Interviewer: What is the target?

Designer: RimM, a ribosome maturation factor from Sphingomonadales, possibly just one domain of it. The structures and binding effects we discuss are all computed, not measured.

Interviewer: Here is the target sequence: MRDRPVTLAAITGAHGVAGEVRLKLFGEGVAALKRYRAFNDSGDGSGLTVVKIKDDGKGGAIARFAEVPDRTAAEKLRGTALTVRRSELPSLPEGEYYHADLIGLPAVSTEGEMLGECIAVENFGAGDVIEIRKADGKKFMVPMKTEAVPEWTDERIVIEAAYADQ

And the starting minibinder: GVYEAGLARLAAFDPGASPKERETQVEKIILRILLDAKDNRLSVDEFEELVRLSQALFRPFKNPEYNIHLDALENYYEKYRASR

Here is the predicted structure of the unmutated complex.
């Protein structure tokens, strides 16, 4: 699994004349955004280093970045997404996961058999279940609990053999 | 077909298995029914019958874990029926 970019906000325009930008936030509030010291850091010089972020009182934010010295530079960034790498998101407690991190992973049994690929995470009211598509196109579902899925990594999901039986 | 396979899985349920083995069987049977319904491979009448049989077979154990799965199954059936 690659460490992909995740979009947290977008620049909607310049604010003032000193290079500040206005942000539209996607989901979490300004406080969650402040945990990051930089955005868009891909190593190609396009990174945005946070100098200051403040709540605009209207559900958005105003930010100053070291790389953006004036209004002309700020206006050129209109429409730019602010991203972080997936690995920079908050660590989850043991046993928790983001659904997006499971989808696409290969599934193997505790006995070493290749079972297929996780194609969805569902919840019918009794907890999360993962949907595995086998090589022949047939599918089965496994509850996401330790007894059925003793481990997963960014490379694969391990399924207890008793739950892999179809 | 899918309905007959569901009946066969219910008929193969082993009430004499260990408590852990029984719980695994119940989960797998119910999840298979839910998957087949989600993929539109069961008629409303076929799904209704599998739900009815699952309730009749598993509710008498008075097992809270089974009941969570049975409730989920019944709730999904109501949505399935209402949308068709």
């Amino acid at each position: 699994m690659r460490d992909r970019p995740v979009t947290l906000a977008a620049i909607t325009g310049a604010h003032g004349v000193a290079g500040e930008v206005r942000l539209k936030l996607f989901g979490e509030g300004v406080a969650a955004l402040k945990r990051y010291r930089a955005f868009n850091d891909s190593g190609d010089g396009s990174g945005l280093t946070v100098v200051k972020i403040k709540d605009d009182g209207k559900g958005g934010a105003i930010a100053r970045f070291a790389e953006v010295p004036d209004r002309t530079a700020a206006e050129k960034l209109r429409g730019t997404a602010l991203t972080v790498r997936r690995s920079e998101l908050p660590s989850l407690p043991e046993g928790e996961y983001y659904h997006a991190d499971l989808i696409g992973l290969p599934a193997v049994s505790t006995e070493g058999e290749m079972l297929g690929e996780c194609i969805a995470v569902e919840n019918f009211g009794a907890g999360d279940v993962i949907e595995i598509r086998k090589a022949d196109g047939k599918k089965f579902m496994v509850p996401m609990k330790t007894e059925a899925v003793p481990e997963w990594t960014d490379e694969r999901i391990v399924i207890e053999a008793a739950y892999a039986d179809q | 077909g899918v309905y007959e396979a569901g009946l066969a899985r219910l008929a193969a349920f082993d009430p004499g298995a260990s408590p852990k083995e029984r719980e695994t069987q119940v989960e797998k049977i119910i999840l298979r029914i839910l998957l087949d319904a989600k993929d539109n491979r069961l008629s409303v009448d076929e799904f209704e019958e599998l739900v009815r049989l699952s309730q009749a077979l598993f509710r008498p154990f008075k097992n809270p874990e089974y009941n969570i799965h049975l409730d989920a199954l019944e709730n999904y059936y109501e949505k399935y029926r209402a949308s068709r």

Where do they meet?

Designer: Binder helices 2 and 4 cover a site made of target strands bearing Val129 and Met141, a loop running through Phe124, Gly125 and Ala126, and a helix carrying Ala162 and Tyr163.

Interviewer: I can only afford designs that improve binding. Does changing the binder's alanine 72 to histidine qualify?

Designer: Ala72, on helix 4, rests against the target's Phe124 and Gly125. The substitution doesn't qualify: predicted binding drops sharply. Histidine adds contact with Ala126 and a hydrogen bond to the Gly125 backbone, but I suspect a ring is too bulky so near this loop.

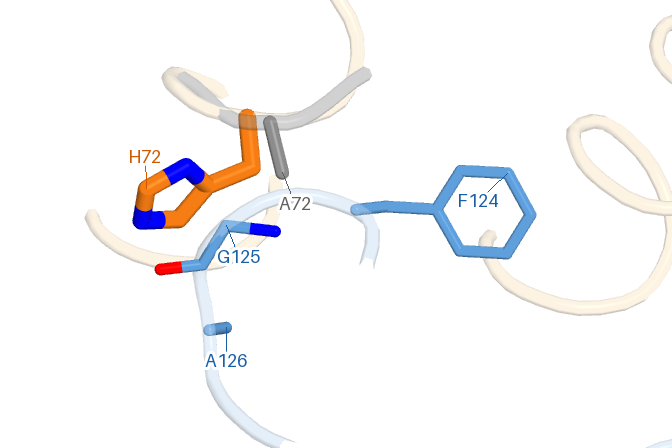
Alanine 72 to histidine beside Phe124, Gly125 and Ala126, with the old side chain gray, the new one orange and target residues blue. Here and below, any dashes link polar atoms that lie close in one sampled model; the text follows the consensus of the predictions, so the two can differ.

Interviewer: Leucine 34, on binder helix 2, touches the target's Phe124. Is methionine there likely to be stickier?

Designer: No, likely less sticky. Methionine still meets Phe124, but the binder's Glu27 loses its hydrogen bond to Tyr163 and replaces Leu31 against the target's Pro143. Those shifts may be the cost.

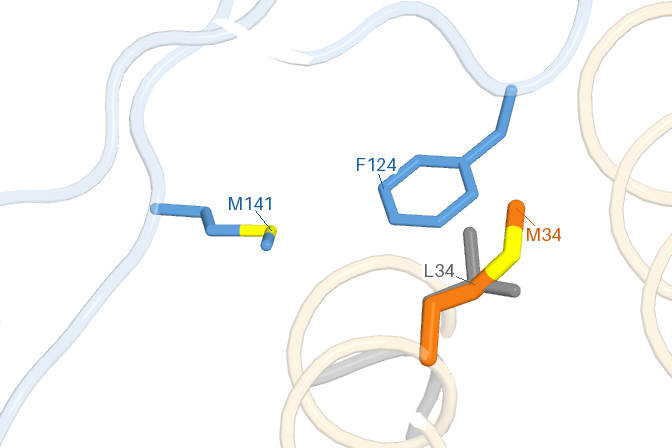
Leucine 34 to methionine, with the target's Phe124 and Met141.

Interviewer: What is the expected effect of leucine 35 to methionine?

Designer: Leu35 lies across the target's Glu131, Lys139, Phe140 and Met141. Methionine is expected to diminish binding. It loses Glu131, and the same two neighbouring contacts disappear. Leucine's branched shape may fit these strands better.

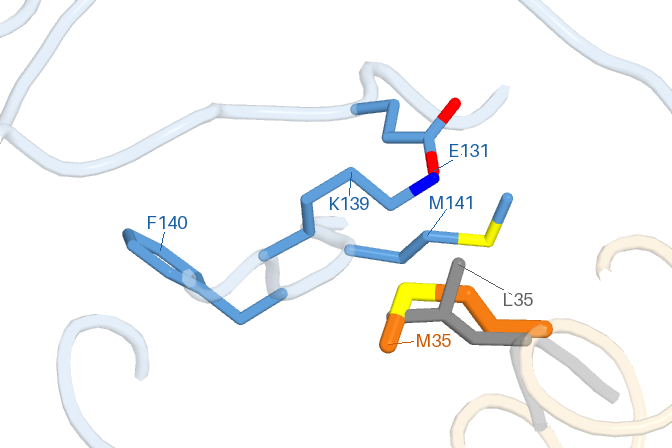
Leucine 35 to methionine, with the target's Glu131, Lys139, Phe140 and Met141.

Interviewer: Should I prioritize leucine 35 to tryptophan together with aspartate 39 to valine?

Designer: Leu35 covers that same patch, and Asp39 forms a salt bridge with the target's Lys139, close to the like-charged Glu131. Deprioritize the pair, as predicted binding falls steeply. No reliable bound arrangement emerges, so bulk at 35 and the removed charge both remain suspects.

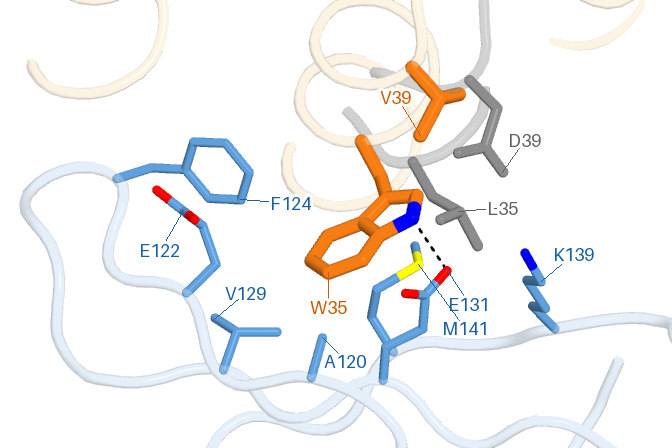
Leucine 35 to tryptophan and aspartate 39 to valine, near the target's Glu131, Lys139 and Met141.

Interviewer: Does lysine 28 to leucine, with leucine 35 to phenylalanine, earn a place in my budget?

Designer: Besides Leu35, this replaces a lysine that leans on the target's Tyr163 and hydrogen-bonds to the backbone of Ala162 and Asp165. It doesn't: computed binding goes far down. Leu28 keeps Tyr163 but cannot make those bonds, and Phe35 loses Phe140. Either could be responsible.

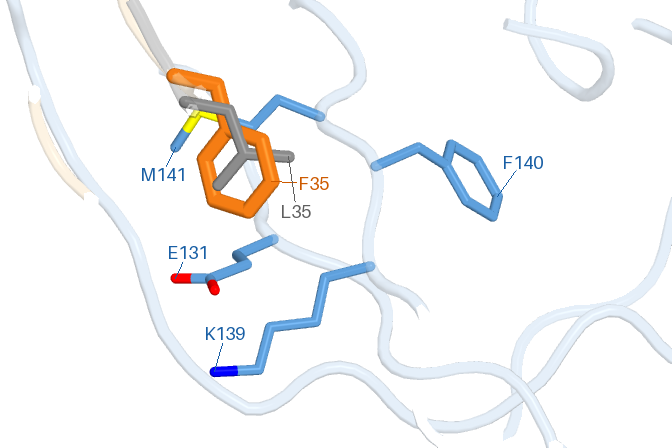
Leucine 35 to phenylalanine, with the target's Glu131, Lys139, Phe140 and Met141.

Interviewer: Would glutamate 27 to arginine, plus leucine 34 to valine, make it stickier?

Designer: Glu27 pairs with the target's Lys145 and hydrogen-bonds to Tyr163, while Leu34 touches Phe124. Binding is likely unchanged. Arginine keeps the hydrogen bond but faces a like charge, and valine still reaches Phe124. New packing, including the binder's Lys38 against Phe124 and Met141, may offset the lost salt bridge.

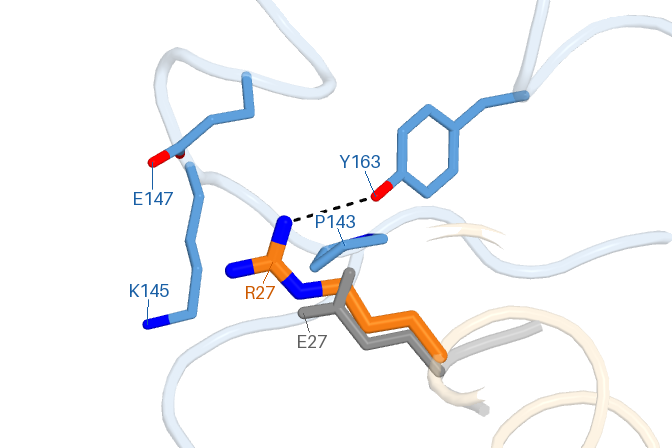
Glutamate 27 to arginine, with the target's Pro143, Lys145, Glu147 and Tyr163.

Interviewer: Threonine 24, on binder helix 2, touches and hydrogen-bonds to the target's Tyr163. In short, what should I expect from valine there?

Designer: It is expected to enhance binding, and this becomes the working design. Valine gives up the hydrogen bond but nestles against both Ala162 and Tyr163, and the binder's Glu27 now packs against Tyr163 too. A methyl in place of threonine's hydroxyl probably suits this largely nonpolar spot.

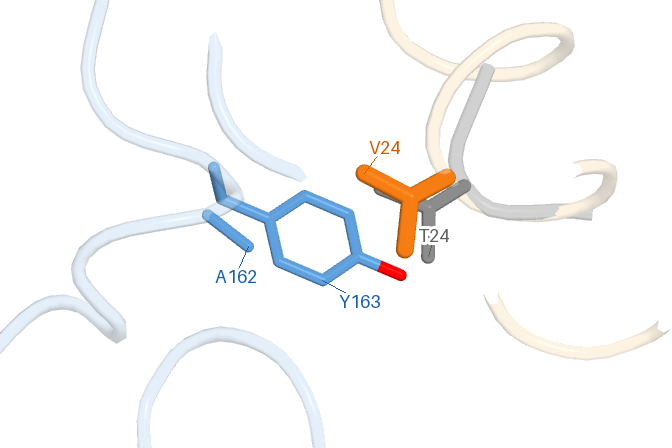
Threonine 24 to valine, with the target's Ala162 and Tyr163.

Interviewer: On that design, should I prioritize tyrosine 3 to histidine with histidine 69 to tryptophan?

Designer: Tyr3, on helix 1, has no lasting contact with the target, and His69, on helix 4, only grazes Ala126. Yes, predicted binding rises, and both substitutions join the working design. His3 makes no lasting contact either, while Trp69 covers Ala126 and Val129. Burying more nonpolar surface is the plausible reason, though neither substitution is tested alone.

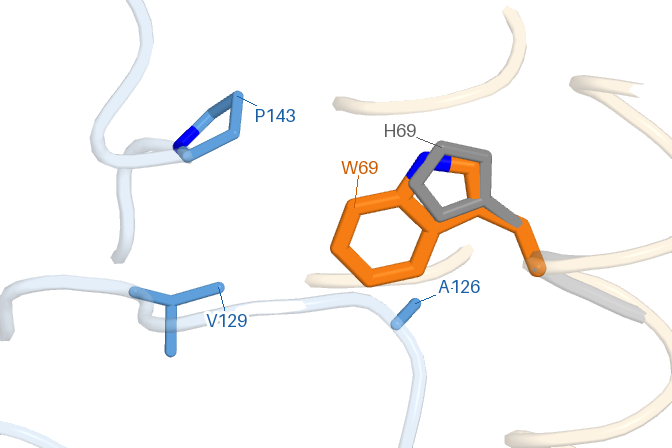
Histidine 69 to tryptophan, with the target's Ala126, Val129 and Pro143.

Interviewer: Valine 24 now sits against the target's Ala162 and Tyr163. Does tyrosine there qualify as an improvement?

Designer: It doesn't; modelled binding goes down. Tyrosine keeps both contacts and hydrogen-bonds to the Ala162 backbone, but the binder's Lys28 loses its own bond there, and both Lys28 and Glu27 stop packing against Tyr163. The ring seems to crowd its neighbours.

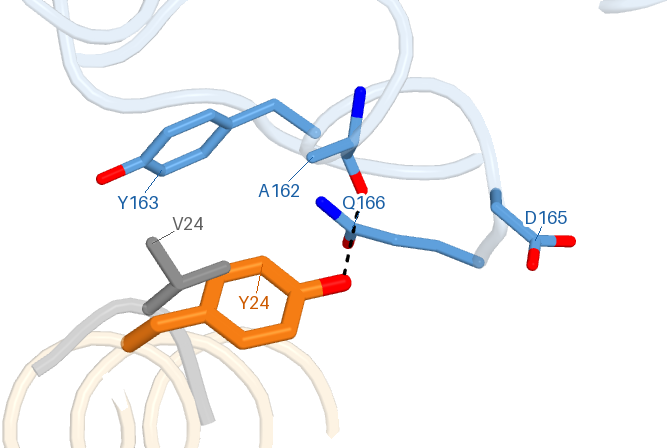
Valine 24 to tyrosine, with the target's Ala162, Tyr163, Asp165 and Gln166.

Interviewer: Is lysine 38 to arginine, with alanine 72 to tryptophan, likely to be stickier?

Designer: Lys38 touches the target's Glu122 and pairs with Glu131, near the like-charged Lys139. Ala72 now touches only Phe124. The design is likely much less sticky. Arginine bridges both glutamates and Trp72 spreads along the loop, yet the binder's Trp69 loses Val129. Given the histidine result, I suspect bulk at 72, without clearing the arginine.

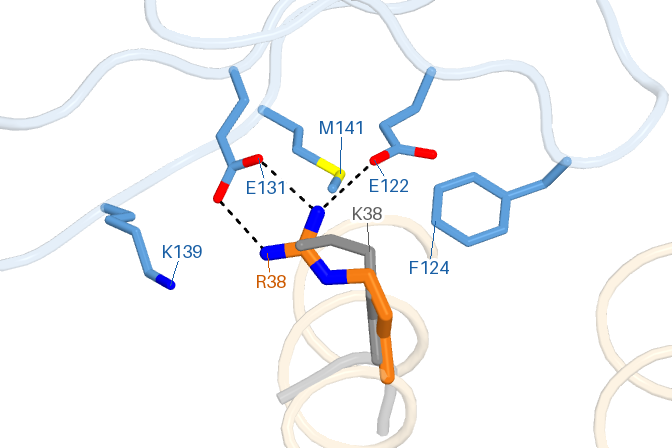
Lysine 38 to arginine, with the target's Glu122, Glu131 and Lys139.

Interviewer: What is the expected effect of valine 24 to isoleucine, at that spot against Ala162 and Tyr163?

Designer: Essentially no effect is expected. Isoleucine touches the same two target residues, so its extra carbon apparently fits without adding much. Valine stays.

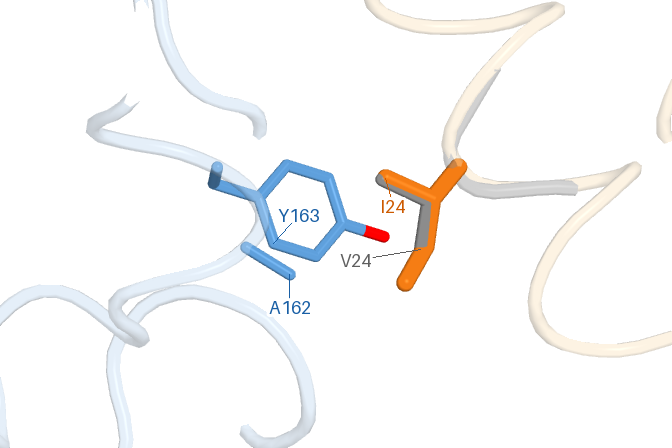
Valine 24 to isoleucine, with the target's Ala162 and Tyr163.

Interviewer: Should I prioritize valine 24 to isoleucine combined with glutamate 27 to histidine?

Designer: Val24 has those same partners, and Glu27 engages the target's Lys145 and Tyr163. There is no particular reason to, since predicted binding holds level. Histidine keeps the hydrogen bond to Tyr163 and touches Pro143. Lys145 loses the binder's Glu27 and Glu23 but finds Glu65, which may compensate.

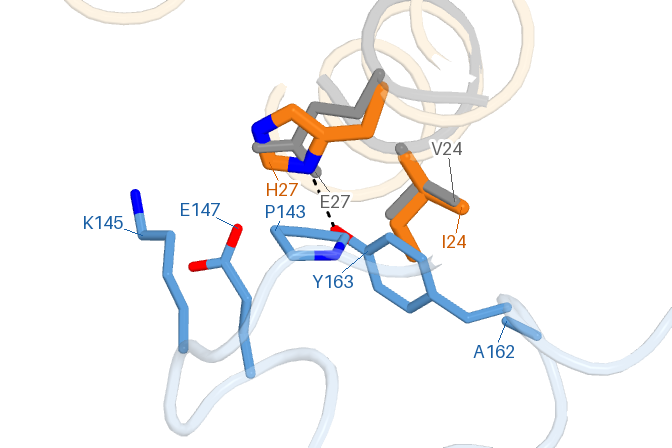
Glutamate 27 to histidine and valine 24 to isoleucine, with the target's Pro143, Lys145, Ala162 and Tyr163.

Interviewer: Tyrosine 76, on binder helix 4, meets the target's Phe124. Is tryptophan there worth my budget?

Designer: No, computed binding is flat. The larger ring finds only Phe124, so either aromatic seems to serve.

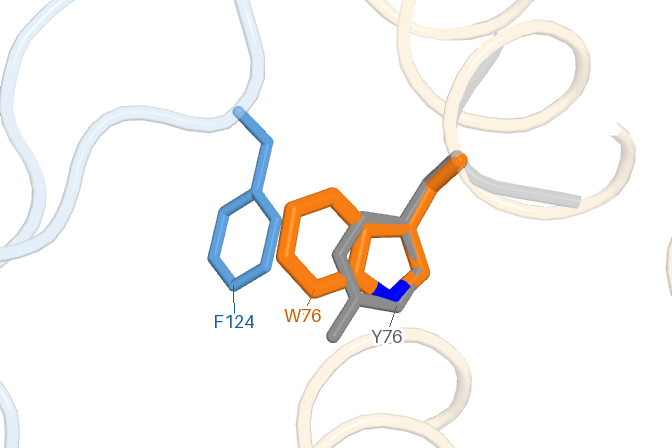
Tyrosine 76 to tryptophan, with the target's Phe124.

Interviewer: Would arginine 32 to threonine, with leucine 35 to isoleucine, be stickier?

Designer: Arg32 hydrogen-bonds to the backbone of the target's Lys139, and Leu35 now covers Lys139, Phe140 and Met141. No, likely less sticky. Isoleucine keeps those contacts and adds Glu131, while threonine has no steady partner. The lost bond may matter, but so may the altered branching at 35.

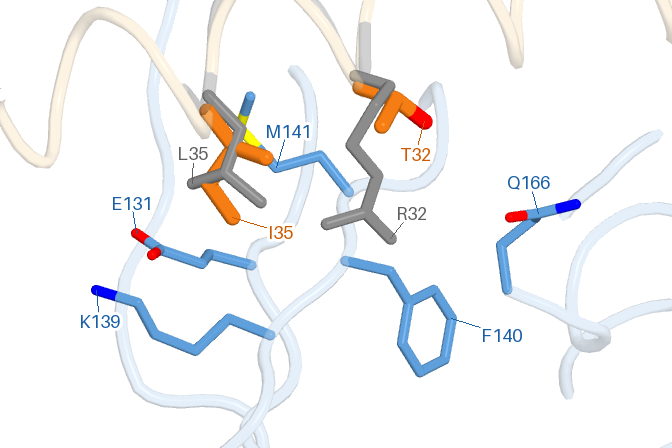
Leucine 35 to isoleucine and arginine 32 to threonine, with the target's Glu131, Lys139, Phe140 and Met141.

Interviewer: Leucine 34 still touches Phe124. What is expected from methionine there in the current working design?

Designer: No real effect is expected this time. Methionine keeps Phe124, the earlier contact losses don't recur, and the binder's Trp69 reaches Pro143. Its cost apparently depends on the surrounding residues. Leucine stays.

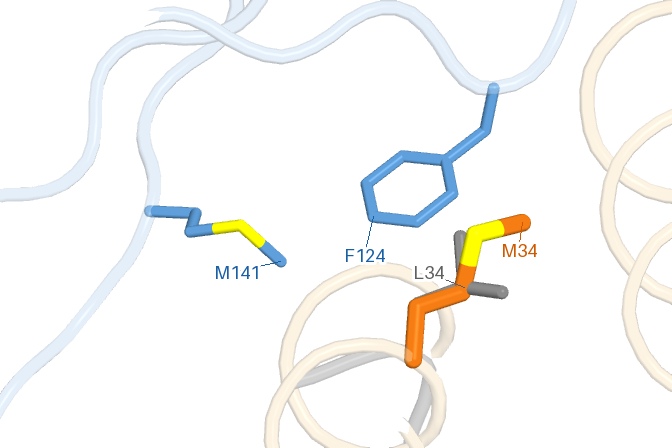
Leucine 34 to methionine in the working design, with the target's Phe124 and Met141.

Interviewer: Which design comes out best overall?

Designer: The one carrying threonine 24 to valine, tyrosine 3 to histidine and histidine 69 to tryptophan. Its modelled interface is confident, and it is predicted to bind far better than the start.

Its sequence is: GVHEAGLARLAAFDPGASPKEREVQVEKIILRILLDAKDNRLSVDEFEELVRLSQALFRPFKNPEYNIWLDALENYYEKYRASR

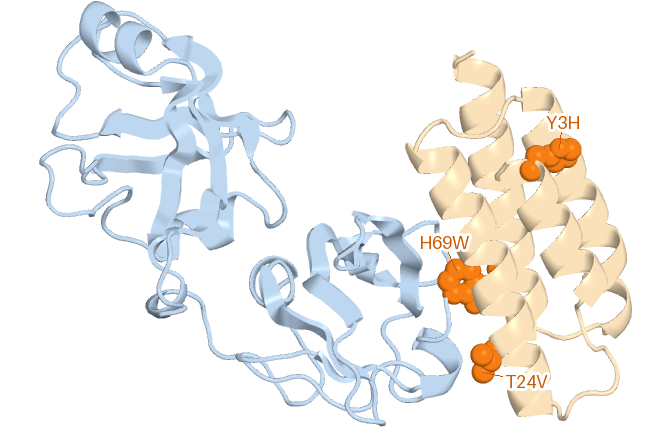
The final complex, with the target pale blue, the binder pale orange and the changed side chains as orange spheres.

Interviewer: So what does this target want from a binder?

Designer: The predictions favor a close-fitting nonpolar core. That means valine or isoleucine at binder position 24 against Ala162 and Tyr163, leucine at 35 across the strands, and probably tryptophan at 69 over Ala126 and Val129. Leu31 is central too, though never varied. The target's Phe124 is met by a nonpolar side chain at 34, an aromatic at 76 and a small alanine at 72.

Around that core, they favor keeping the binder's Lys28 and Arg32, which bond to the target backbone, and the salt bridges from Lys38 and Asp39, although each is only changed alongside another residue. Position 27 appears tolerant, with every residue tried still bonding to Tyr163. Avoid rings at 24 and 72, and be wary of replacing Leu35: a side chain can gain contacts and still lower predicted binding.